# Fitting a helical minibinder to CheD

The starting design is a 66-residue minibinder that lays its second helix across a loop-rich surface of the probable chemoreceptor glutamine deamidase CheD from Desulfocurvibacter africanus.

Target: MPRIRTDGHPAGQCSSSGSVGSGPRVQGEVVILGVGAFGVTPRQNGSLRTLALGSCVALILHHRERAFAGMVHIALPDSAINPARAIELPGYFVNTGVEALMRAMAKFADDLPVGLTACLVGGANVLKAGSLFNIGEKNVAALRKELSRRRFTTLMEDVGGTISRSVQVDAATGCVLITSPGRESWEVRP

Starting design: DELERLLKAVLRFLRARRTDGDGDERVFDFEQDVFIFLEYLKNSDDPDDQRIYIRIIRIIRRALAD

In silico complex, binder last:
Amino acid sequence: MPRIRTDGHPAGQCSSSGSVGSGPRVQGEVVILGVGAFGVTPRQNGSLRTLALGSCVALILHHRERAFAGMVHIALPDSAINPARAIELPGYFVNTGVEALMRAMAKFADDLPVGLTACLVGGANVLKAGSLFNIGEKNVAALRKELSRRRFTTLMEDVGGTISRSVQVDAATGCVLITSPGRESWEVRP
Amino acid sequence: DELERLLKAVLRFLRARRTDGDGDERVFDFEQDVFIFLEYLKNSDDPDDQRIYIRIIRIIRRALAD
């Protein structure tokens, strides 16, 4: 269970650890991203959310020191599958989506990926169609490869299985909260 | 039997559309995943994937004609 403290914080609770001990907490905007969309919340008081991660994978990036986050909702592993869609929605594929998100994140910090933590959420086999049809596994594998190529050193994952996930990241804390139908919410843990 | 599991998933998808499951999060997730999977198969270089795509499309067309 997550811990809660007045000067410490529960592991696994998505809360701002310092908000009570400093001035009023400003409620941030929650931006909801659809399939193939990406975004960056440039301030510590914002959040990004995406829904319906079956075989899709959310890539979540958080810059702790500058308190901003990015997210892309990726559906397929390679833009070569459908180049026309990649032009319309670069976030739809791993290669174009990671590139697009990194370019957007670079507006807020130099020397990326230094200072970033990455998190993958989703990649389930919700169709239960067996290994031949496990698009989620293909997406996760492609993301791991792309992040390795870009020299990310910190990667958290809550991937696979057969459950649908929705996810939200808080820009101030980097807390990644997952919900799923019929389950209590939980946080991605290192 | 992997094809059988896939056909069961497609049939589940078609039932969800016919019962008007608007706002049901599980129905929405399932429908989205079916379309993504079909896109993958349609555009795959693997001739086995192309054959599976064609079989699935025939099943969907037959089910929608009823």

Along helix 2, binder D29, D33 and E39 make hydrogen bonds, while I36, F37 and Y40 meet largely nonpolar surface. Helices 1 and 3 touch the target loop that runs from V126 to F133. All structures and outcomes here are computed predictions, not laboratory measurements.

Each variant is built on the running best, initially the starting design, and compared with it. Substitutions always refer to the binder.

## Helix 2 and its flanks

What does R12F/E39L do?

Result: It ranks worse. Binder E39 forms a salt bridge with target R85 and hydrogen bonds with target N82 and Y92. Leucine can do neither and keeps only a contact with target L76. Position 12 has no stable contact before or after, so the lost polar network is the likelier cause.

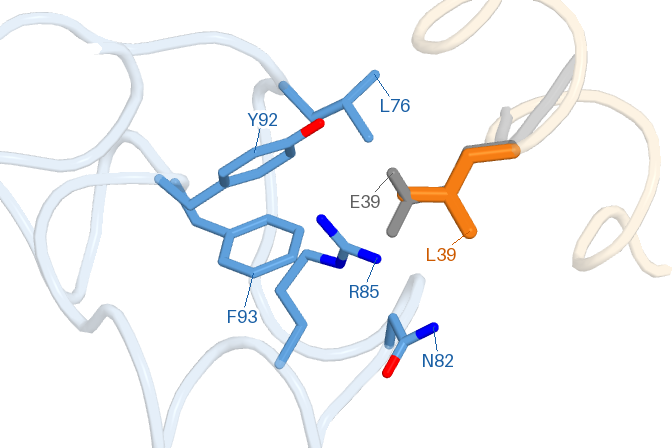
E39L beside target L76, N82, R85 and Y92, with the old side chain gray, the new one orange and target residues blue. Each close-up shows one of several predicted models, with close polar atoms joined by dashes; the text follows the consensus of the predictions, so the two can differ.

How does L6M/F28Y fare?

Result: Predicted binding is essentially unchanged. In helix 1, methionine rests against target A129, which leucine only grazes. In helix 2, tyrosine gives up a faint contact with target A52.

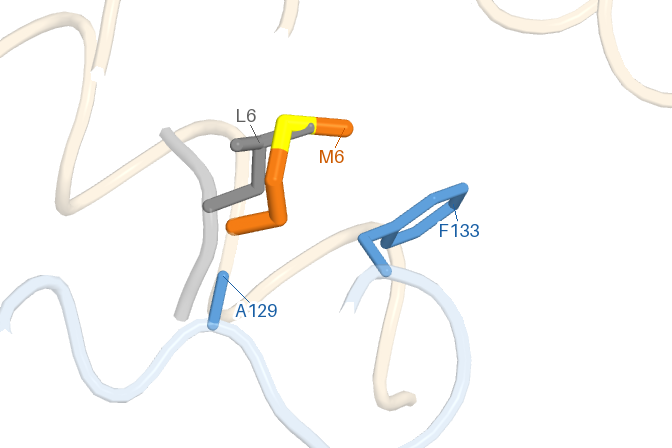
L6M beside target A129 and F133.

What follows from replacing two glutamates in E2I/E25M?

Result: The variant scores level with the running best. Binder position 2 trades target G130 for L132, and position 25 leaves target P181. Neither charge appears essential in this design.

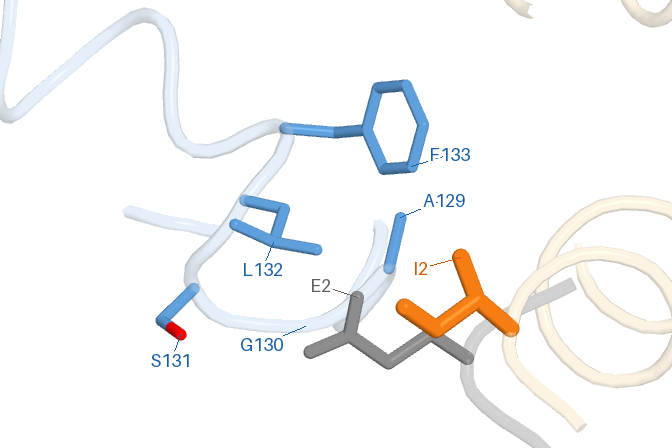
E2I along the target loop from A129 to F133.

Where does F37I/N43I rank?

Result: It ranks worse. Binder F37 lies against target L127, F133 and I135, whereas isoleucine only brushes the last two. Position 43 touches target I81 either way. Isoleucine branches close to the backbone and may be the wrong shape to fill this hydrophobic patch.

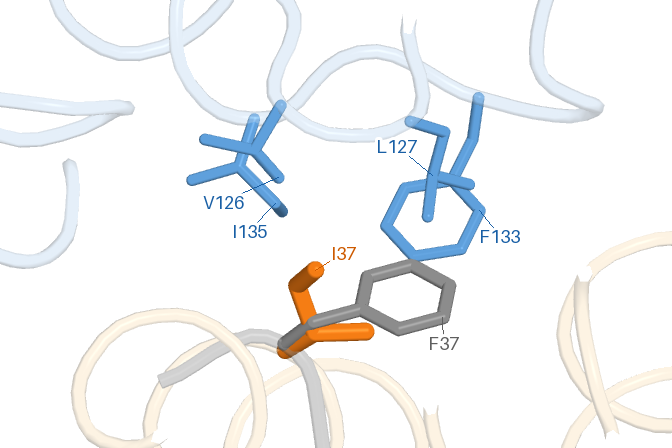
F37I among target V126, L127, F133 and I135.

What happens with A9G/F30L/V34A/E39R?

Result: Predicted binding is greatly reduced, and the binder has no reliable placement. The first three substitutions shrink side chains around target L127, and E39R puts a positive charge where glutamate pairs with target R85. Either change could contribute.

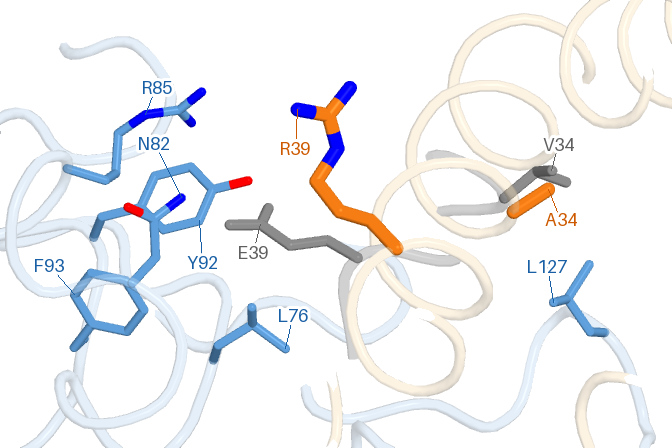
E39R and V34A with target N82, R85, Y92 and L127.

Does L6I/R26Y shift the ranking?

Result: It ranks about the same. Binder position 6 loses its faint touch on target A129, and position 26 loosens against target P181, suggesting that these peripheral contacts contribute little.

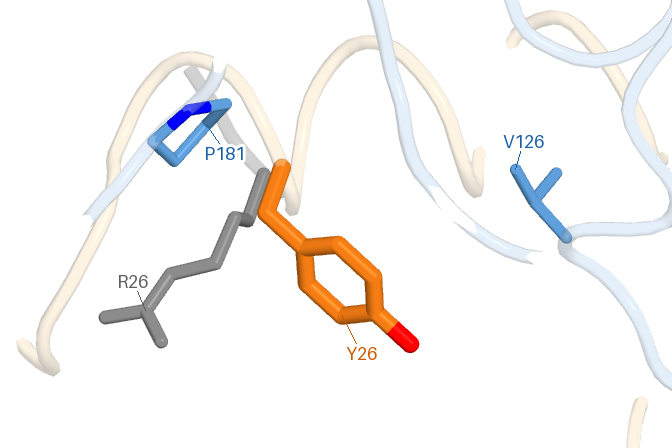
R26Y near target V126 and P181.

## The hydrophobic patches and their borders

How does E2V/Y40Q compare?

Result: It scores far below the running best, with no dependable bound arrangement. Binder Y40 spans target L76, I81, I135 and K138, a surface that the smaller, polar glutamine would probably cover poorly. Since position 2 tolerates the similar isoleucine, Y40Q is the stronger suspect.

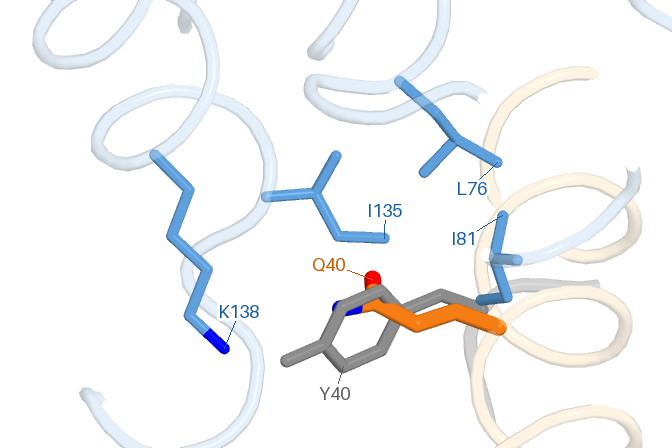
Y40Q among target L76, I81, I135 and K138.

What comes of I36V/N43R?

Result: Predicted binding is reduced. Valine still meets target A75 and L76, while arginine keeps target I81 and adds N82. These contacts do not explain the drop, though valine's smaller volume may loosen the fit.

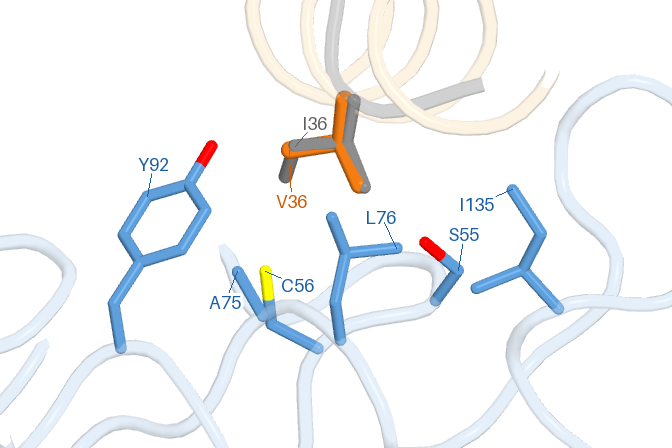
I36V near target A75, L76 and I135.

How does F37S/Y40L score?

Result: It scores below the running best. Serine keeps only target F133 out of phenylalanine's partners. Leucine at 40 holds target I81 and I135 and gains F133, but lets go of L76 and K138. Both side chains shrink, plausibly leaving nonpolar surface less well covered.

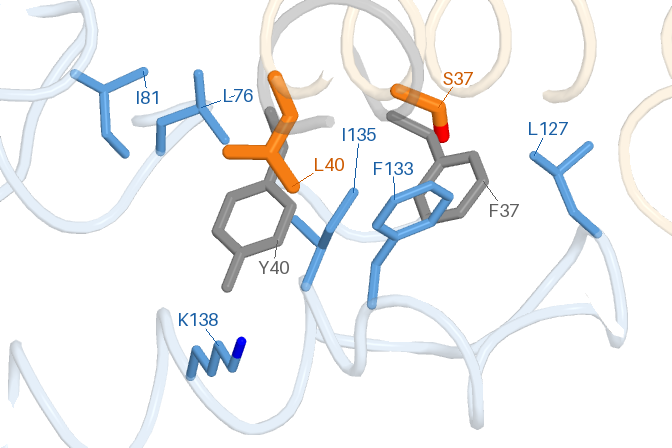
Y40L and F37S with target L76, I81, L127, F133, I135 and K138.

What is the effect of A9K/D29E/F30W/Q32M?

Result: The ranking hardly moves, and the main contacts survive. Binder E29 preserves the hydrogen bond to target S164 while reaching target G54 and V126. W30 stays on target L127, and M32 stays on target V35, although it cannot make glutamine's hydrogen bond to the target A52 backbone. K9 finds no lasting partner.

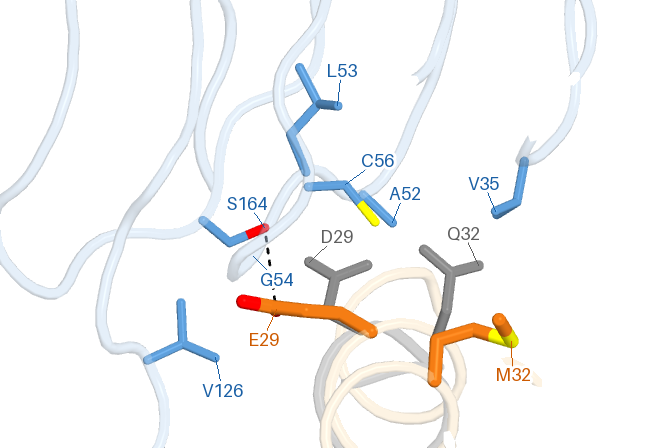
D29E and Q32M near target V35, A52, G54, V126 and S164.

Where does R5V/F37L land?

Result: It ranks better and becomes the running best. Leucine retains target L127, F133 and I135, so position 37 does not need an aromatic ring. Branching farther from the backbone, leucine may fit where isoleucine does not, and it generally suits helices. Binder position 5 goes from skimming target K128, A129 and G130 to skimming only K128. Either substitution could supply the gain, and both carry forward.

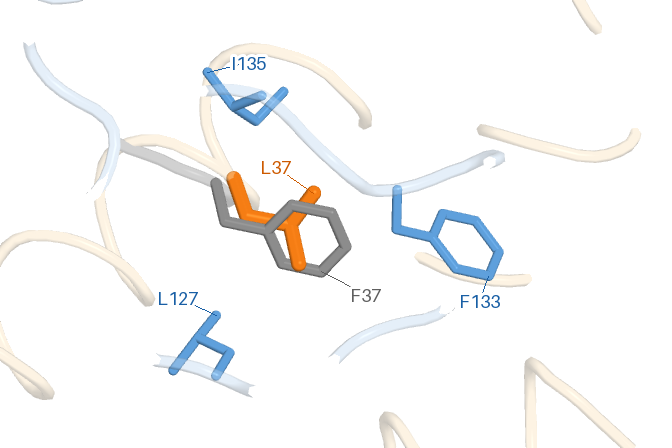
F37L among target L127, F133 and I135.

What does A9V/I52V do on this background?

Result: Predicted binding is about unchanged. Binder position 9 still meets target L127, and position 52, in helix 3, still meets target F133. Both sites seem to accept a modest change in nonpolar bulk.

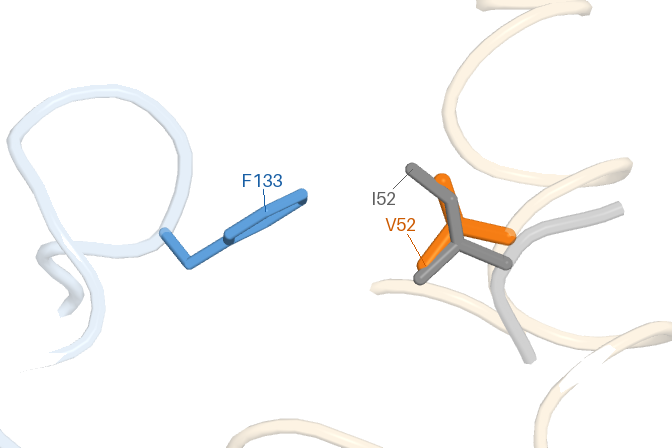
I52V beside target F133.

## The polar contacts of helix 2

How does L6M/D29T/E39R/L41I fare?

Result: It scores below the running best. Binder T29 keeps the hydrogen bond to target S164, and I41 keeps target F133, which position 6 loses. R39 forfeits the glutamate's whole network and sits close to the positive target R85. That loss and the likely repulsion fit the earlier results at 39.

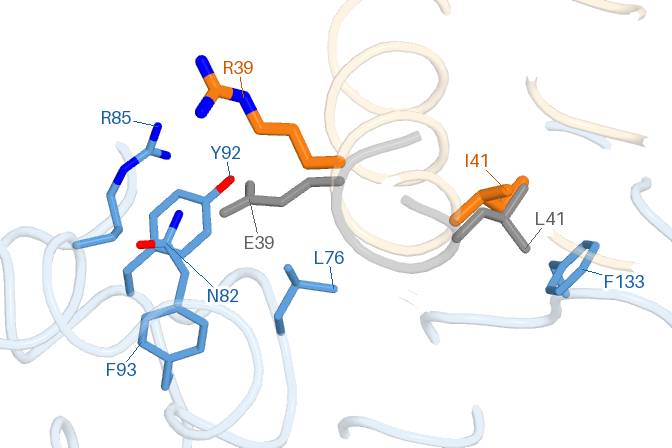
E39R and L41I with target N82, R85, Y92 and F133.

What happens with E2Y/D33L/E39K/N43I?

Result: It ranks far worse, and the prediction settles on no trustworthy complex. Binder D33 hydrogen-bonds to both the side chain and backbone of target S55, which a leucine side chain cannot do. Lysine also reverses the charge facing target R85, so the cost of D33L alone is unknown.

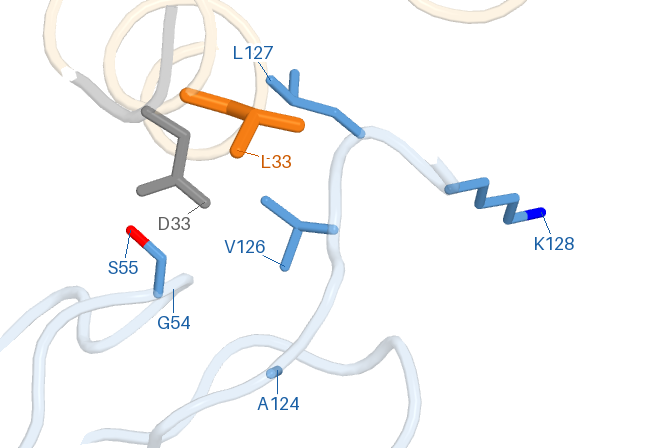
D33L, laid onto the earlier design's pose, near target G54, S55, V126 and L127.

## The rim around target A52 and the V126 loop

How does E25Q/F28V/V34L/F35Y compare?

Result: It scores far above the running best and takes its place, with all four substitutions carried forward. The contacts at these positions do not explain the gain. Binder Q25 only grazes target P181, V28 loses phenylalanine's contact with target A52, and L34 touches target L127 more lightly than valine does. Position 35 has no consistent partner either way. Leucine favors helices more than valine, so an effect on the binder's own structure is possible.

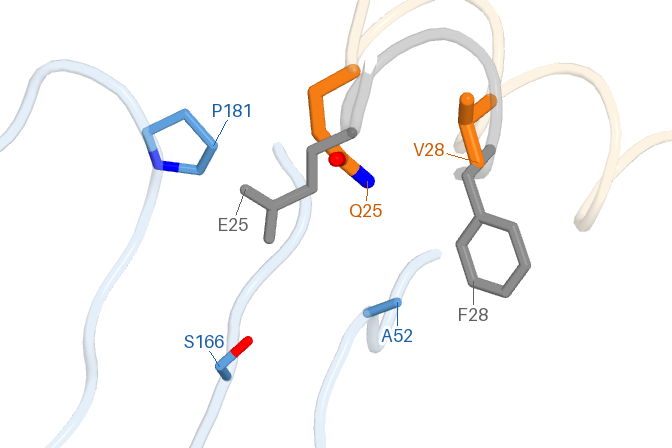
E25Q and F28V near target A52, S166 and P181.

What comes of E2A/F30Y?

Result: Predicted binding is reduced. In the running best, binder E2 lies along target G130, L132 and F133 and hydrogen-bonds to the backbone of target S131 and L132. Alanine merely brushes F133. Y30 keeps target L127 and adds V126, which binder D33 loses. The earlier tolerance of E2I may reflect the absence of those backbone bonds in the starting design, though tyrosine could also be responsible here.

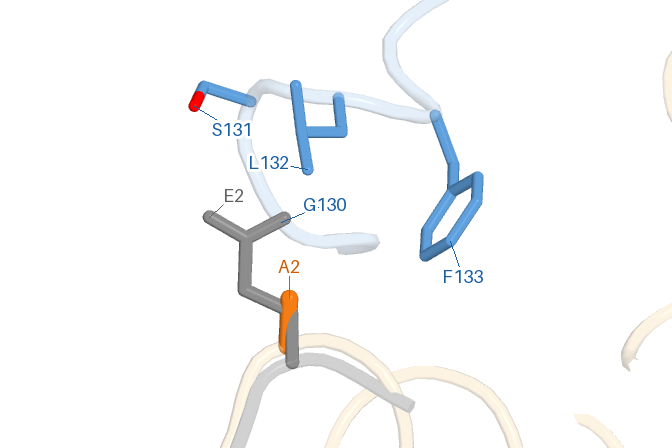
E2A beside target G130, S131, L132 and F133.

Where does F30M/Q32H rank?

Result: It ranks better and becomes the running best. Binder position 30 shifts from target L127 to V126. Histidine gives up glutamine's bond to the target A52 backbone and lightly touches target V35, A52 and C56. Helix 1 engages more: E2 gains a hydrogen bond to target S131, V5 meets target G130, and A9 meets target L127, while D33 and L37 stop packing against that leucine. Flexible methionine may let the binder settle differently on the loop, but its effect cannot be separated from histidine's.

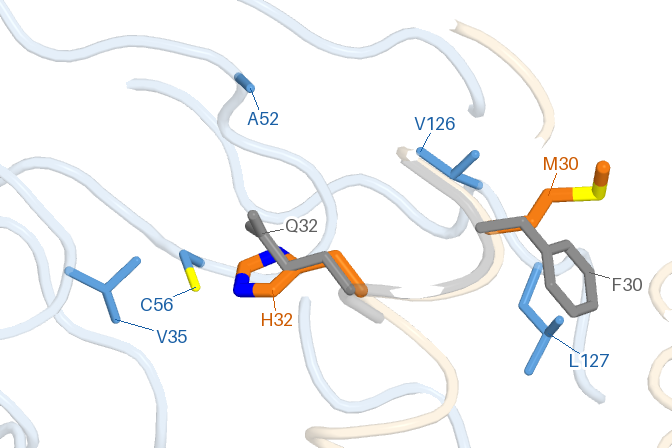
Q32H and F30M with target V35, A52, C56, V126 and L127.

## The whole interface

The overall best combines R5V/F37L, E25Q/F28V/V34L/F35Y and F30M/Q32H. It ranks far better than the starting design, and its interface is predicted with confidence.

Final design: DELEVLLKAVLRFLRARRTDGDGDQRVVDMEHDLYILLEYLKNSDDPDDQRIYIRIIRIIRRALAD

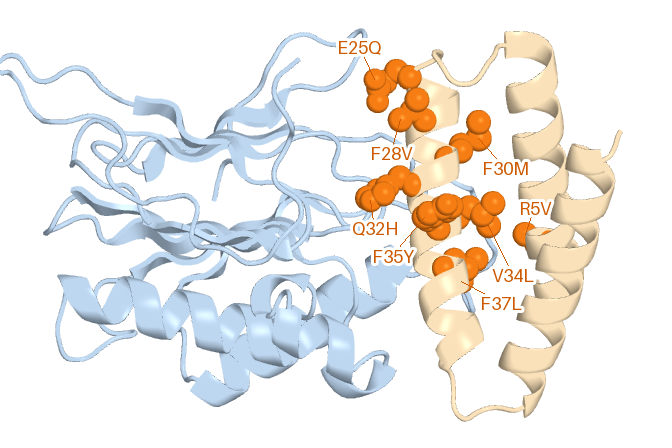
The final complex, with the target pale blue, the binder pale orange and side chains that differ from the start as orange spheres.

Because every variant changes several residues, the preferences of single positions are inferences. The predictions favor two acidic anchors on helix 2: D33, bonding to target S55 and the backbone of target V126 and L127, and E39, pairing with target R85, N82 and Y92. Nearby, they favor nonpolar bulk: isoleucine at 36 against target A75 and L76, leucine at 37 against target F133 and I135, and a broad tyrosine at 40 across target L76, I81, I135 and K138.

Along the target's V126 to F133 loop, the favored design offers hydrogen bonds from E2 and nonpolar side chains at 6, 9, 30, 34, 41 and 52. Position 29 reaches target S164 with several polar side chains, and position 28 needs no large ring.

The predictions disfavor a positive or nonpolar residue at 39, isoleucine or serine at 37, and smaller side chains at 40. With less certainty, they also argue against shrinking I36, replacing D33 or N43, or trimming E2 once it bonds to the target loop.